Mutating a nanobody against a Thermoplasmata polysaccharide biosynthesis protein

The target is a polysaccharide biosynthesis protein from Thermoplasmata: MKVALLCSWGGHMQQMFELRDAWGKHDYEIITYESERIKGMDEPLIRIFPPWISRLKFLWSLGKAVVKLTFDRPDVLISTGMGMTDIFLFPYCKKILRTYTIYIESAADVCKISGTGAFVRRFSDRFLVKWEELAEEIGAEYKGGVF

The starting nanobody, numbered sequentially along its chain, is: EVQLVESGGGLVQPGGSLRLSCAASGRTFNPFAMAWFRQAPGQEREFVAGIAAPRDRTLYADSVRGRFTNSRDNSKNTLYLQMNSLRAEDTAVYYCAAVLSFAIRNPRDPSEYKYWGQGTLVTVSS

Here is the predicted structure of the unmutated complex.
């Protein structure tokens, strides 16, 4: 299977690697923001220019990523959080590429999901949260019980 | 908790048709794979048809290929099995099964599926 992994660097990427048993045996690529923090990574990467630095460079790199994903379609898309990139790629992958989409809400707040999470949930085949009480309240899956 | 409920079984003559449905109850449930299994009296449970993400890829047992059509409606979380040209040997209890994990190795193996329905009886008799 081919798996596309969306995560910004730092905590979101750490959360992705905590899930390595689920995706690491597959043909995968990591989609993440261009930064000094990802230099030296051996994993296959698709680099997106951060939108808070330049919107034009972001849209250009995002467009190149979309073209690559279109010609080399993933079977599964998993995100632990990549903000604006999630907002563009989840609708595209789910509706156009018909990829199986999984969003893992990484927000620390036990009472609510992030704004990005709220938007991409409708384009997620699975929507997982870190807190069992929140999962029950919003009708989502608990990450610790399913993944 | 998610529960699967089969319906649409019944008595039908040889050569007839039936359409089975399997609906999920409870929270939103978008399994990676779903399948139909059947069990005749004195027989082991056998694979009939499967459907899996991405893009609803289908798989059929050789005994039903060309006669049965498996499909699902993701908006209703419902799995369907259209059974045409039914034969006496198709008489069995039909079970719906599902799994959330995309790590399944053998979609024909019942042990791969975590969620099961209670079954619906199909009888093909003159």
């Amino acid at each position: 299977m081919k798996v596309a992994l969306l995560c910004s660097w730092g905590g979101h990427m750490q959360q992705m690697f905590e899930l390595r048993d689920a995706w690491g045996k597959h043909d995968y690529e990591i989609i993440t923001y261009e930064s000094e923090r990802i230099k030296g990574m051996d994993e296959p990467l698709i680099r997106i220019f951060p939108p808070w630095i330049s919107r034009l460079k972001f849209l250009w790199s995002l467009g190149k990523a979309v073209v690559k994903l279109t010609f080399d379609r993933p079977d599964v898309l998993i995100s632990t959080g990549m903000g604006m990139t999630d907002i563009f790629l989840f609708p595209y992958c789910k509706k156009i590429l018909r990829t199986y989409t999984i969003y893992i809400e990484s927000a620390a707040d036990v009472c609510k999901i992030s704004g990005t999470g709220a938007f991409v949930r409708r384009f997620s085949d699975r929507f997982l949260v870190k807190w069992e009480e929140l999962a029950e309240e919003i009708g989502a899956e608990y990450k610790g019980g399913v993944f | 908790e998610v529960q699967l409920v089969e319906s649409g079984g019944g008595l039908v003559q040889p050569g007839g048709s039936l359409r089975l449905s399997c609906a999920a109850s409870g929270r939103t449930f978008n399994p990676f794979a779903m399948a139909w299994f059947r069990q005749a009296p004195g027989q082991e449970r056998e694979f009939v048809a499967g459907i899996a993400a991405p893009r609803d890829r289908t798989l059929y047992a050789d005994s039903v290929r060309g006669r049965f059509t498996n499909s699902r409606d993701n908006s209703k979380n419902t799995l369907y099995l259209q059974m045409n040209s039914l034969r006496a040997e198709d008489t069995a209890v039909y079970y719906c099964a599902a799994v959330l994990s995309f790590a399944i190795r053998n979609p024909r193996d019942p042990s791969e599926y975590k969620y099961w329905g209670q079954g619906t009886l199909v009888t093909v008799s003159s």

Nothing here is measured; the structures and the effects on binding are all computational predictions.

The likely effect of p.Asn30Arg/p.Pro31Phe is that predicted binding gets much weaker than in the starting design. In CDR1, Asn30 hydrogen-bonds to target Tyr100 through its backbone and to the backbone of target Asp125 through its side chain, while Pro31 only grazes that tyrosine. The variant cannot be placed reliably, perhaps because the larger side chains crowd this close approach.

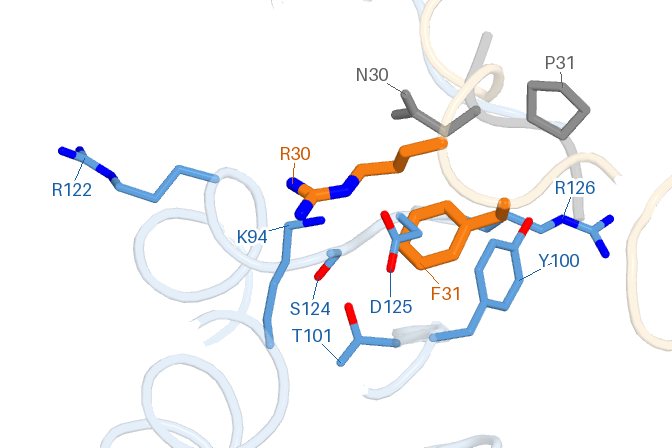
The p.Asn30Arg/p.Pro31Phe mutations near target Tyr100 and Asp125, with old side chains gray, new ones orange and target residues blue. Each close-up shows one of several predicted models, with close polar atoms joined by dashes; the text follows the consensus of the predictions, so the two can differ.

With p.Pro31Gly/p.Arg55Gly, the computed affinity for the target falls sharply. Arg55 in CDR2 forms a salt bridge with target Asp75, hydrogen-bonds to the backbone of target Leu97 and lies against target Arg73 and Arg98. Glycine offers none of this, and both mutations may loosen their loops. No convincing complex emerges.

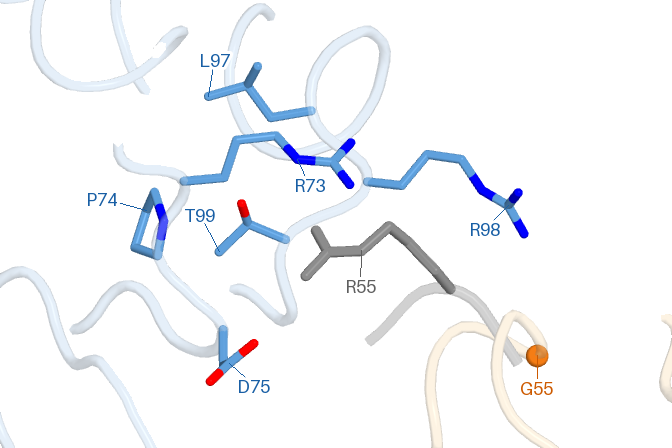
The p.Arg55Gly site with target Arg73, Asp75, Leu97 and Arg98.

In the p.Phe32Tyr/p.Ser101Asp/p.Ala103Glu variant, modelled binding is far weaker than in the incumbent, still the starting design. Binder Phe32 rests on target Met1 and Tyr100, whereas Ser101 and Ala103 in CDR3 merely brush target Arg126 and Lys25, respectively. Acids look complementary to those basic residues, but there is no dependable structure to show whether the charges or the added hydroxyl cause the trouble.

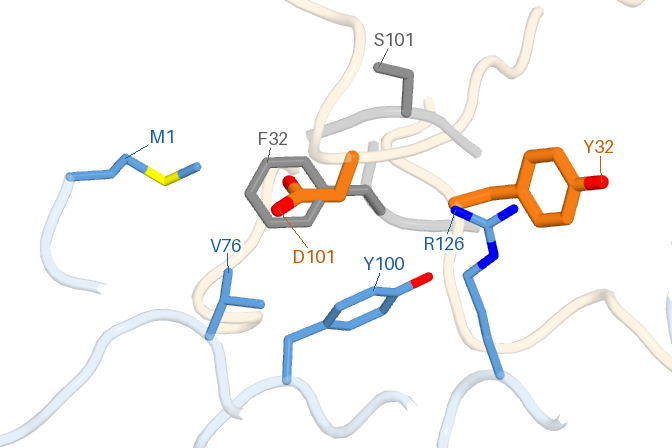
The p.Phe32Tyr/p.Ser101Asp mutations beside target Met1, Tyr100 and Arg126.

The p.Phe29Asp mutation is predicted to make the nanobody a tighter binder than the incumbent. Phe29 in CDR1 has no stable partner, but the aspartate lies against target Arg126, forms a salt bridge with it and hydrogen-bonds to the backbone of target Phe127. Next door, binder Asn30 rearranges its hydrogen bonding with target Asp125, gaining a link between the backbones. Replacing an idle ring with a complementary charge plausibly explains the gain, and this variant becomes the incumbent.

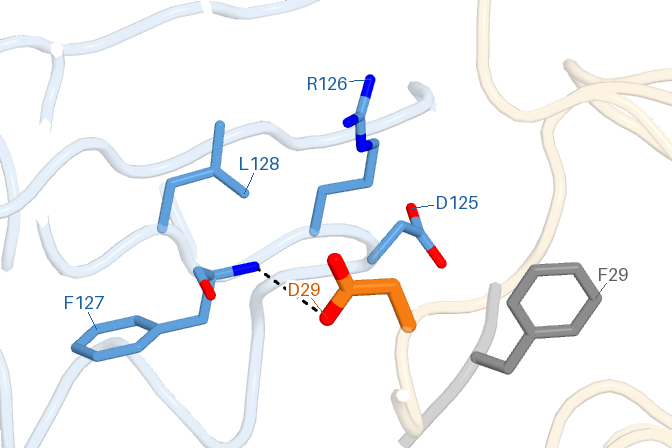
The p.Phe29Asp site with target Asp125, Arg126 and Phe127.

Introducing p.Pro54Phe/p.Glu112Gln is expected to lower binding severely. Pro54 in CDR2 sits against target Asp75, and Glu112 in CDR3 just reaches target Val146. The variant's position is uncertain. A bulky ring in place of a compact, rigid proline is the more obvious suspect, though the lost charge could also matter.

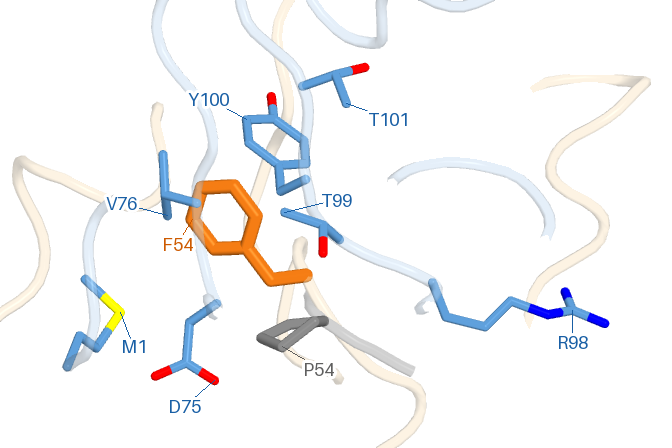
The p.Pro54Phe site near target Asp75, Arg98 and Tyr100.

The predicted effect of p.Phe102Tyr is that binding gets much weaker. Phe102 in CDR3 nestles among target Met1, Ala22, His26, Val76, Ile78, Ile102 and Phe147, a largely hydrophobic pocket. One added hydroxyl is enough to leave no credible binding mode, which suggests that the pocket lacks either room or a hydrogen-bonding partner for it.

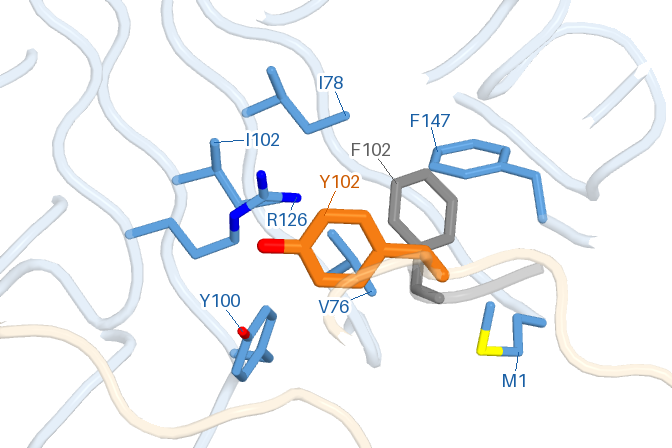
The p.Phe102Tyr site among target Met1, Val76, Ile78 and Ile102.

With p.Ala53Ile/p.Phe102Asn, modelled affinity drops far below the incumbent's, and the nanobody finds no clear seat. Asparagine is probably too small and polar for the pocket that binder Phe102 fills. Ala53 in CDR2 already touches target Tyr100, so a branched isoleucine may add a steric problem of its own.

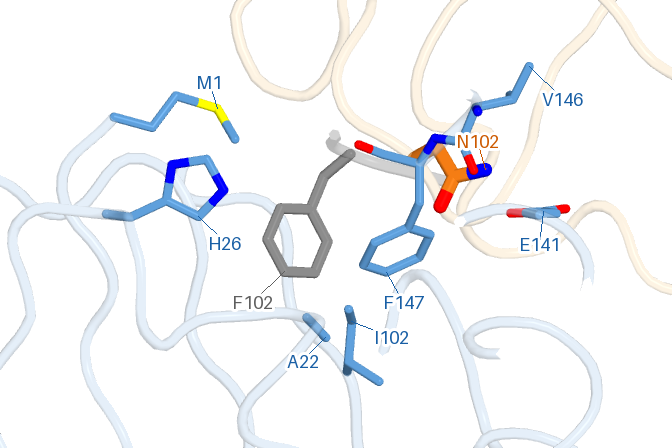
The p.Phe102Asn site with target Met1, Ala22, His26 and Ile102.

In the p.Ser101Ala variant, the computed hold on the target is much weaker than in the incumbent. Binder Ser101 at this stage lies against target Phe147, a contact alanine seems able to keep, yet the variant has no trustworthy placement. The contacts do not explain why losing the hydroxyl costs so much.

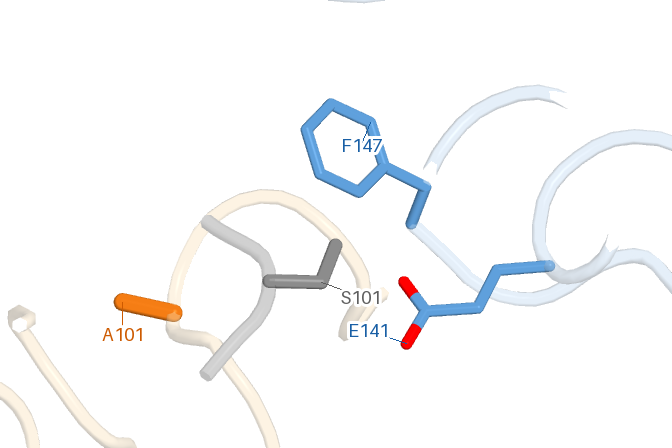
The p.Ser101Ala site beside target Glu141 and Phe147.

The p.Arg57Ser/p.Phe102Asp/p.Ser111Glu combination is predicted to make a far looser binder, with no well-defined complex. Arg57 in CDR2 only skims target Asp75, and Ser111 in CDR3 has no lasting contact. The likeliest cause is therefore binder Asp102, since burying a carboxylate among nonpolar side chains carries a heavy desolvation cost, although this variant does not isolate it.

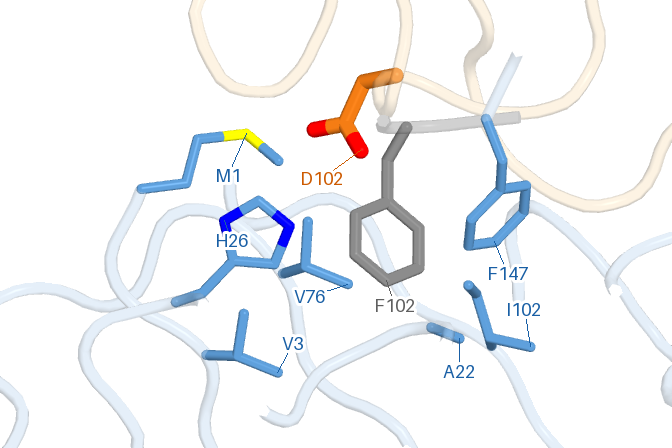
The p.Phe102Asp site among target Val3, Ala22, Val76 and Ile102.

Introducing p.Ala103Asn/p.Ile104Arg is expected to raise binding. In CDR3, Ala103 leans on target Phe147, whereas Asn103 hydrogen-bonds to target His26 and the backbone of target Ala22, both bordering the hydrophobic pocket. Binder position 104 makes no persistent contact before or after, but binder Arg105 no longer sits close to the like charge of target Lys25. The new hydrogen bonds and the eased repulsion may both help, and both mutations join Asp29 in the incumbent.

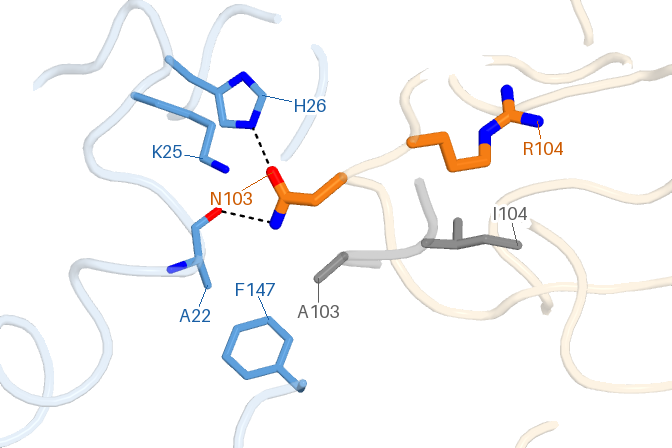
The p.Ala103Asn/p.Ile104Arg mutations with target Ala22, Lys25, His26 and Phe147.

The likely effect of p.Asn30Tyr is a large loss of predicted binding. Binder Asn30 fits against target Asp125 and hydrogen-bonds to it, while its backbone bonds to target Tyr100. With tyrosine the complex is no longer well determined. As may be true of arginine earlier, the side chain seems too large to stand in for a short amide.

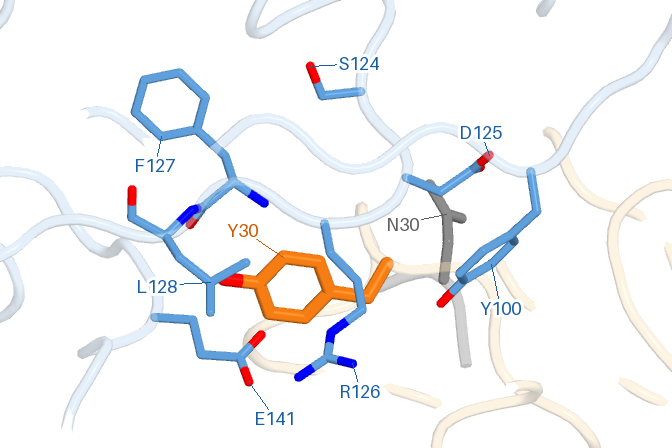
The p.Asn30Tyr site near target Tyr100, Asp125 and Arg126.

With p.Leu100Met/p.Phe102Arg, computed affinity falls steeply and no reliable arrangement appears. Leu100 in CDR3 rests on target Arg126 and hydrogen-bonds to it through the binder's backbone, which methionine could in principle preserve. Arginine at binder position 102 would bring a charge into the nonpolar pocket and is the more probable culprit.

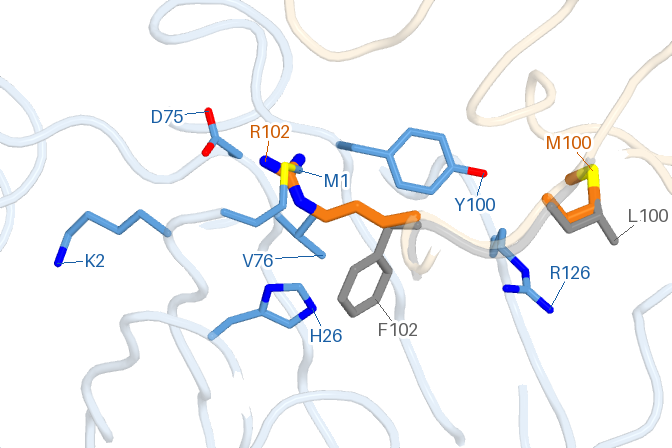
The p.Leu100Met/p.Phe102Arg mutations with target Met1, His26, Val76 and Arg126.

In the p.Arg104Ile/p.Arg105Asp/p.Asn106Asp variant, modelled binding is stronger than in the incumbent. None of these CDR3 positions holds a steady contact beforehand, and afterwards only Asp105 lightly touches target Lys25. Direct contacts thus explain little, but a more negative loop may suit the neighborhood of that lysine. This variant becomes the incumbent, and because it restores Ile104, the arginine there appears dispensable.

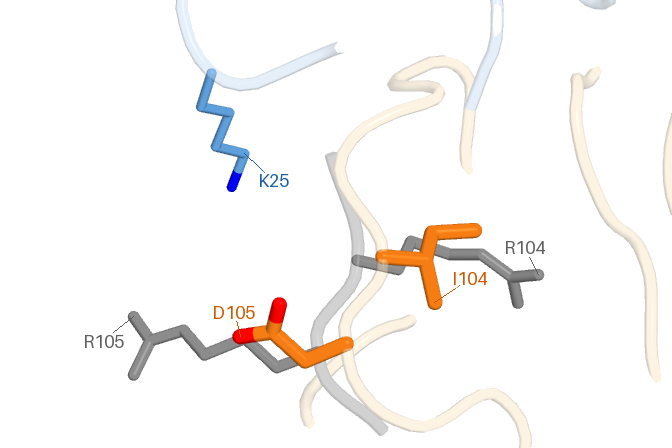
The p.Arg104Ile/p.Arg105Asp mutations with target Lys25.

The p.Thr28Arg/p.Pro54Val/p.Ser101His combination is predicted to make the nanobody a looser binder than the incumbent. Thr28 in CDR1 makes only glancing contacts, whereas Arg28 presses against the like charge of target Arg121. Binder Val54 keeps the proline's contact with target Asp75, and His101 meets target Phe147 where the serine grazed target Arg126. Binder Arg55 even gains hydrogen bonds to the backbones of target Pro74 and Arg98, and binder Arg57 a salt bridge to target Asp75. Repulsion at Arg28 may outweigh these additions, though the mutations cannot be judged separately.

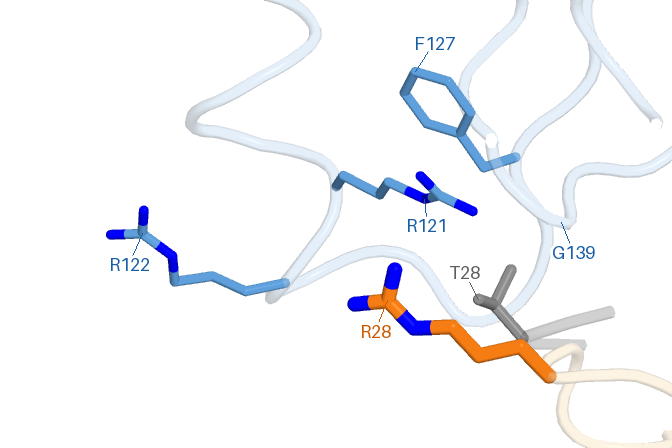
The p.Thr28Arg site near target Arg121, Arg122 and Phe127.

Introducing p.Phe32Val/p.Arg55Gly/p.Ser101Thr is expected to lower binding greatly, and the variant has no secure position. Valine would cover less of target Met1 and Tyr100 than binder Phe32 does, and glycine removes the salt bridge from binder Arg55 to target Asp75. Threonine adds a branch where binder Ser101 barely reaches target Arg126. Any of these could contribute.

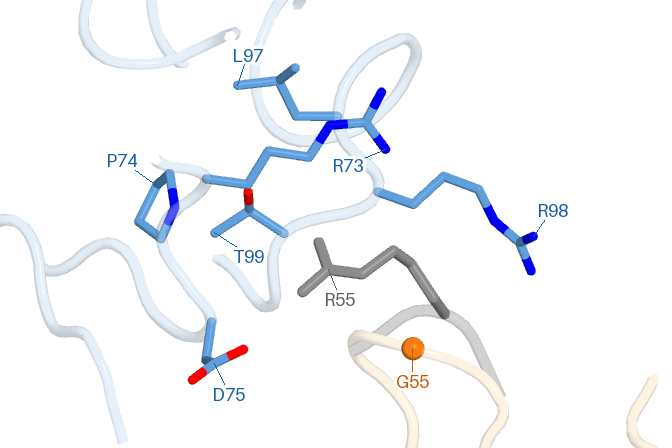
The p.Arg55Gly site beside target Asp75, Leu97 and Arg98.

The best design overall carries p.Phe29Asp/p.Ala103Asn/p.Arg105Asp/p.Asn106Asp and is predicted to bind far better than the starting nanobody, with a confidently modelled interface. Its sequence is: EVQLVESGGGLVQPGGSLRLSCAASGRTDNPFAMAWFRQAPGQEREFVAGIAAPRDRTLYADSVRGRFTNSRDNSKNTLYLQMNSLRAEDTAVYYCAAVLSFNIDDPRDPSEYKYWGQGTLVTVSS

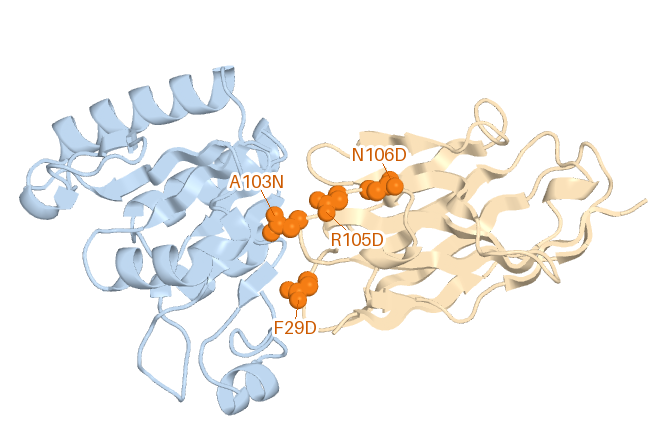
The whole final complex, with the target pale blue, the binder pale orange and the side chains that differ from the start as orange spheres.

Against this target, the predictions favor a phenylalanine at binder position 102, seated among target Met1, Ala22, His26, Val76, Ile78 and Ile102. Every variant with a more polar or charged residue there fares far worse, even tyrosine alone. Around it, they favor Leu100 against target Arg126, serine at 101, an amide at 103 that can bond to target Ala22 and His26, and an acidic pair at 105 and 106, the first near target Lys25.

In CDR1 they favor aspartate at 29, a short amide at 30 and the Phe32 ring against target Met1 and Tyr100. The salt bridge first seen for Asp29 deserves caution, since in the final model that residue simply lies against target Arg126 and the like-charged target Glu141. In CDR2, the best design keeps compact Ala53 and Pro54, with Arg55 and Asp56 paired to target Asp75 and Arg98, although none of these positions is tested alone. The changes to avoid are polarity in the pocket, bulk at binder position 30 and, more tentatively, loss of binder Arg55 or a positive charge facing target Arg121.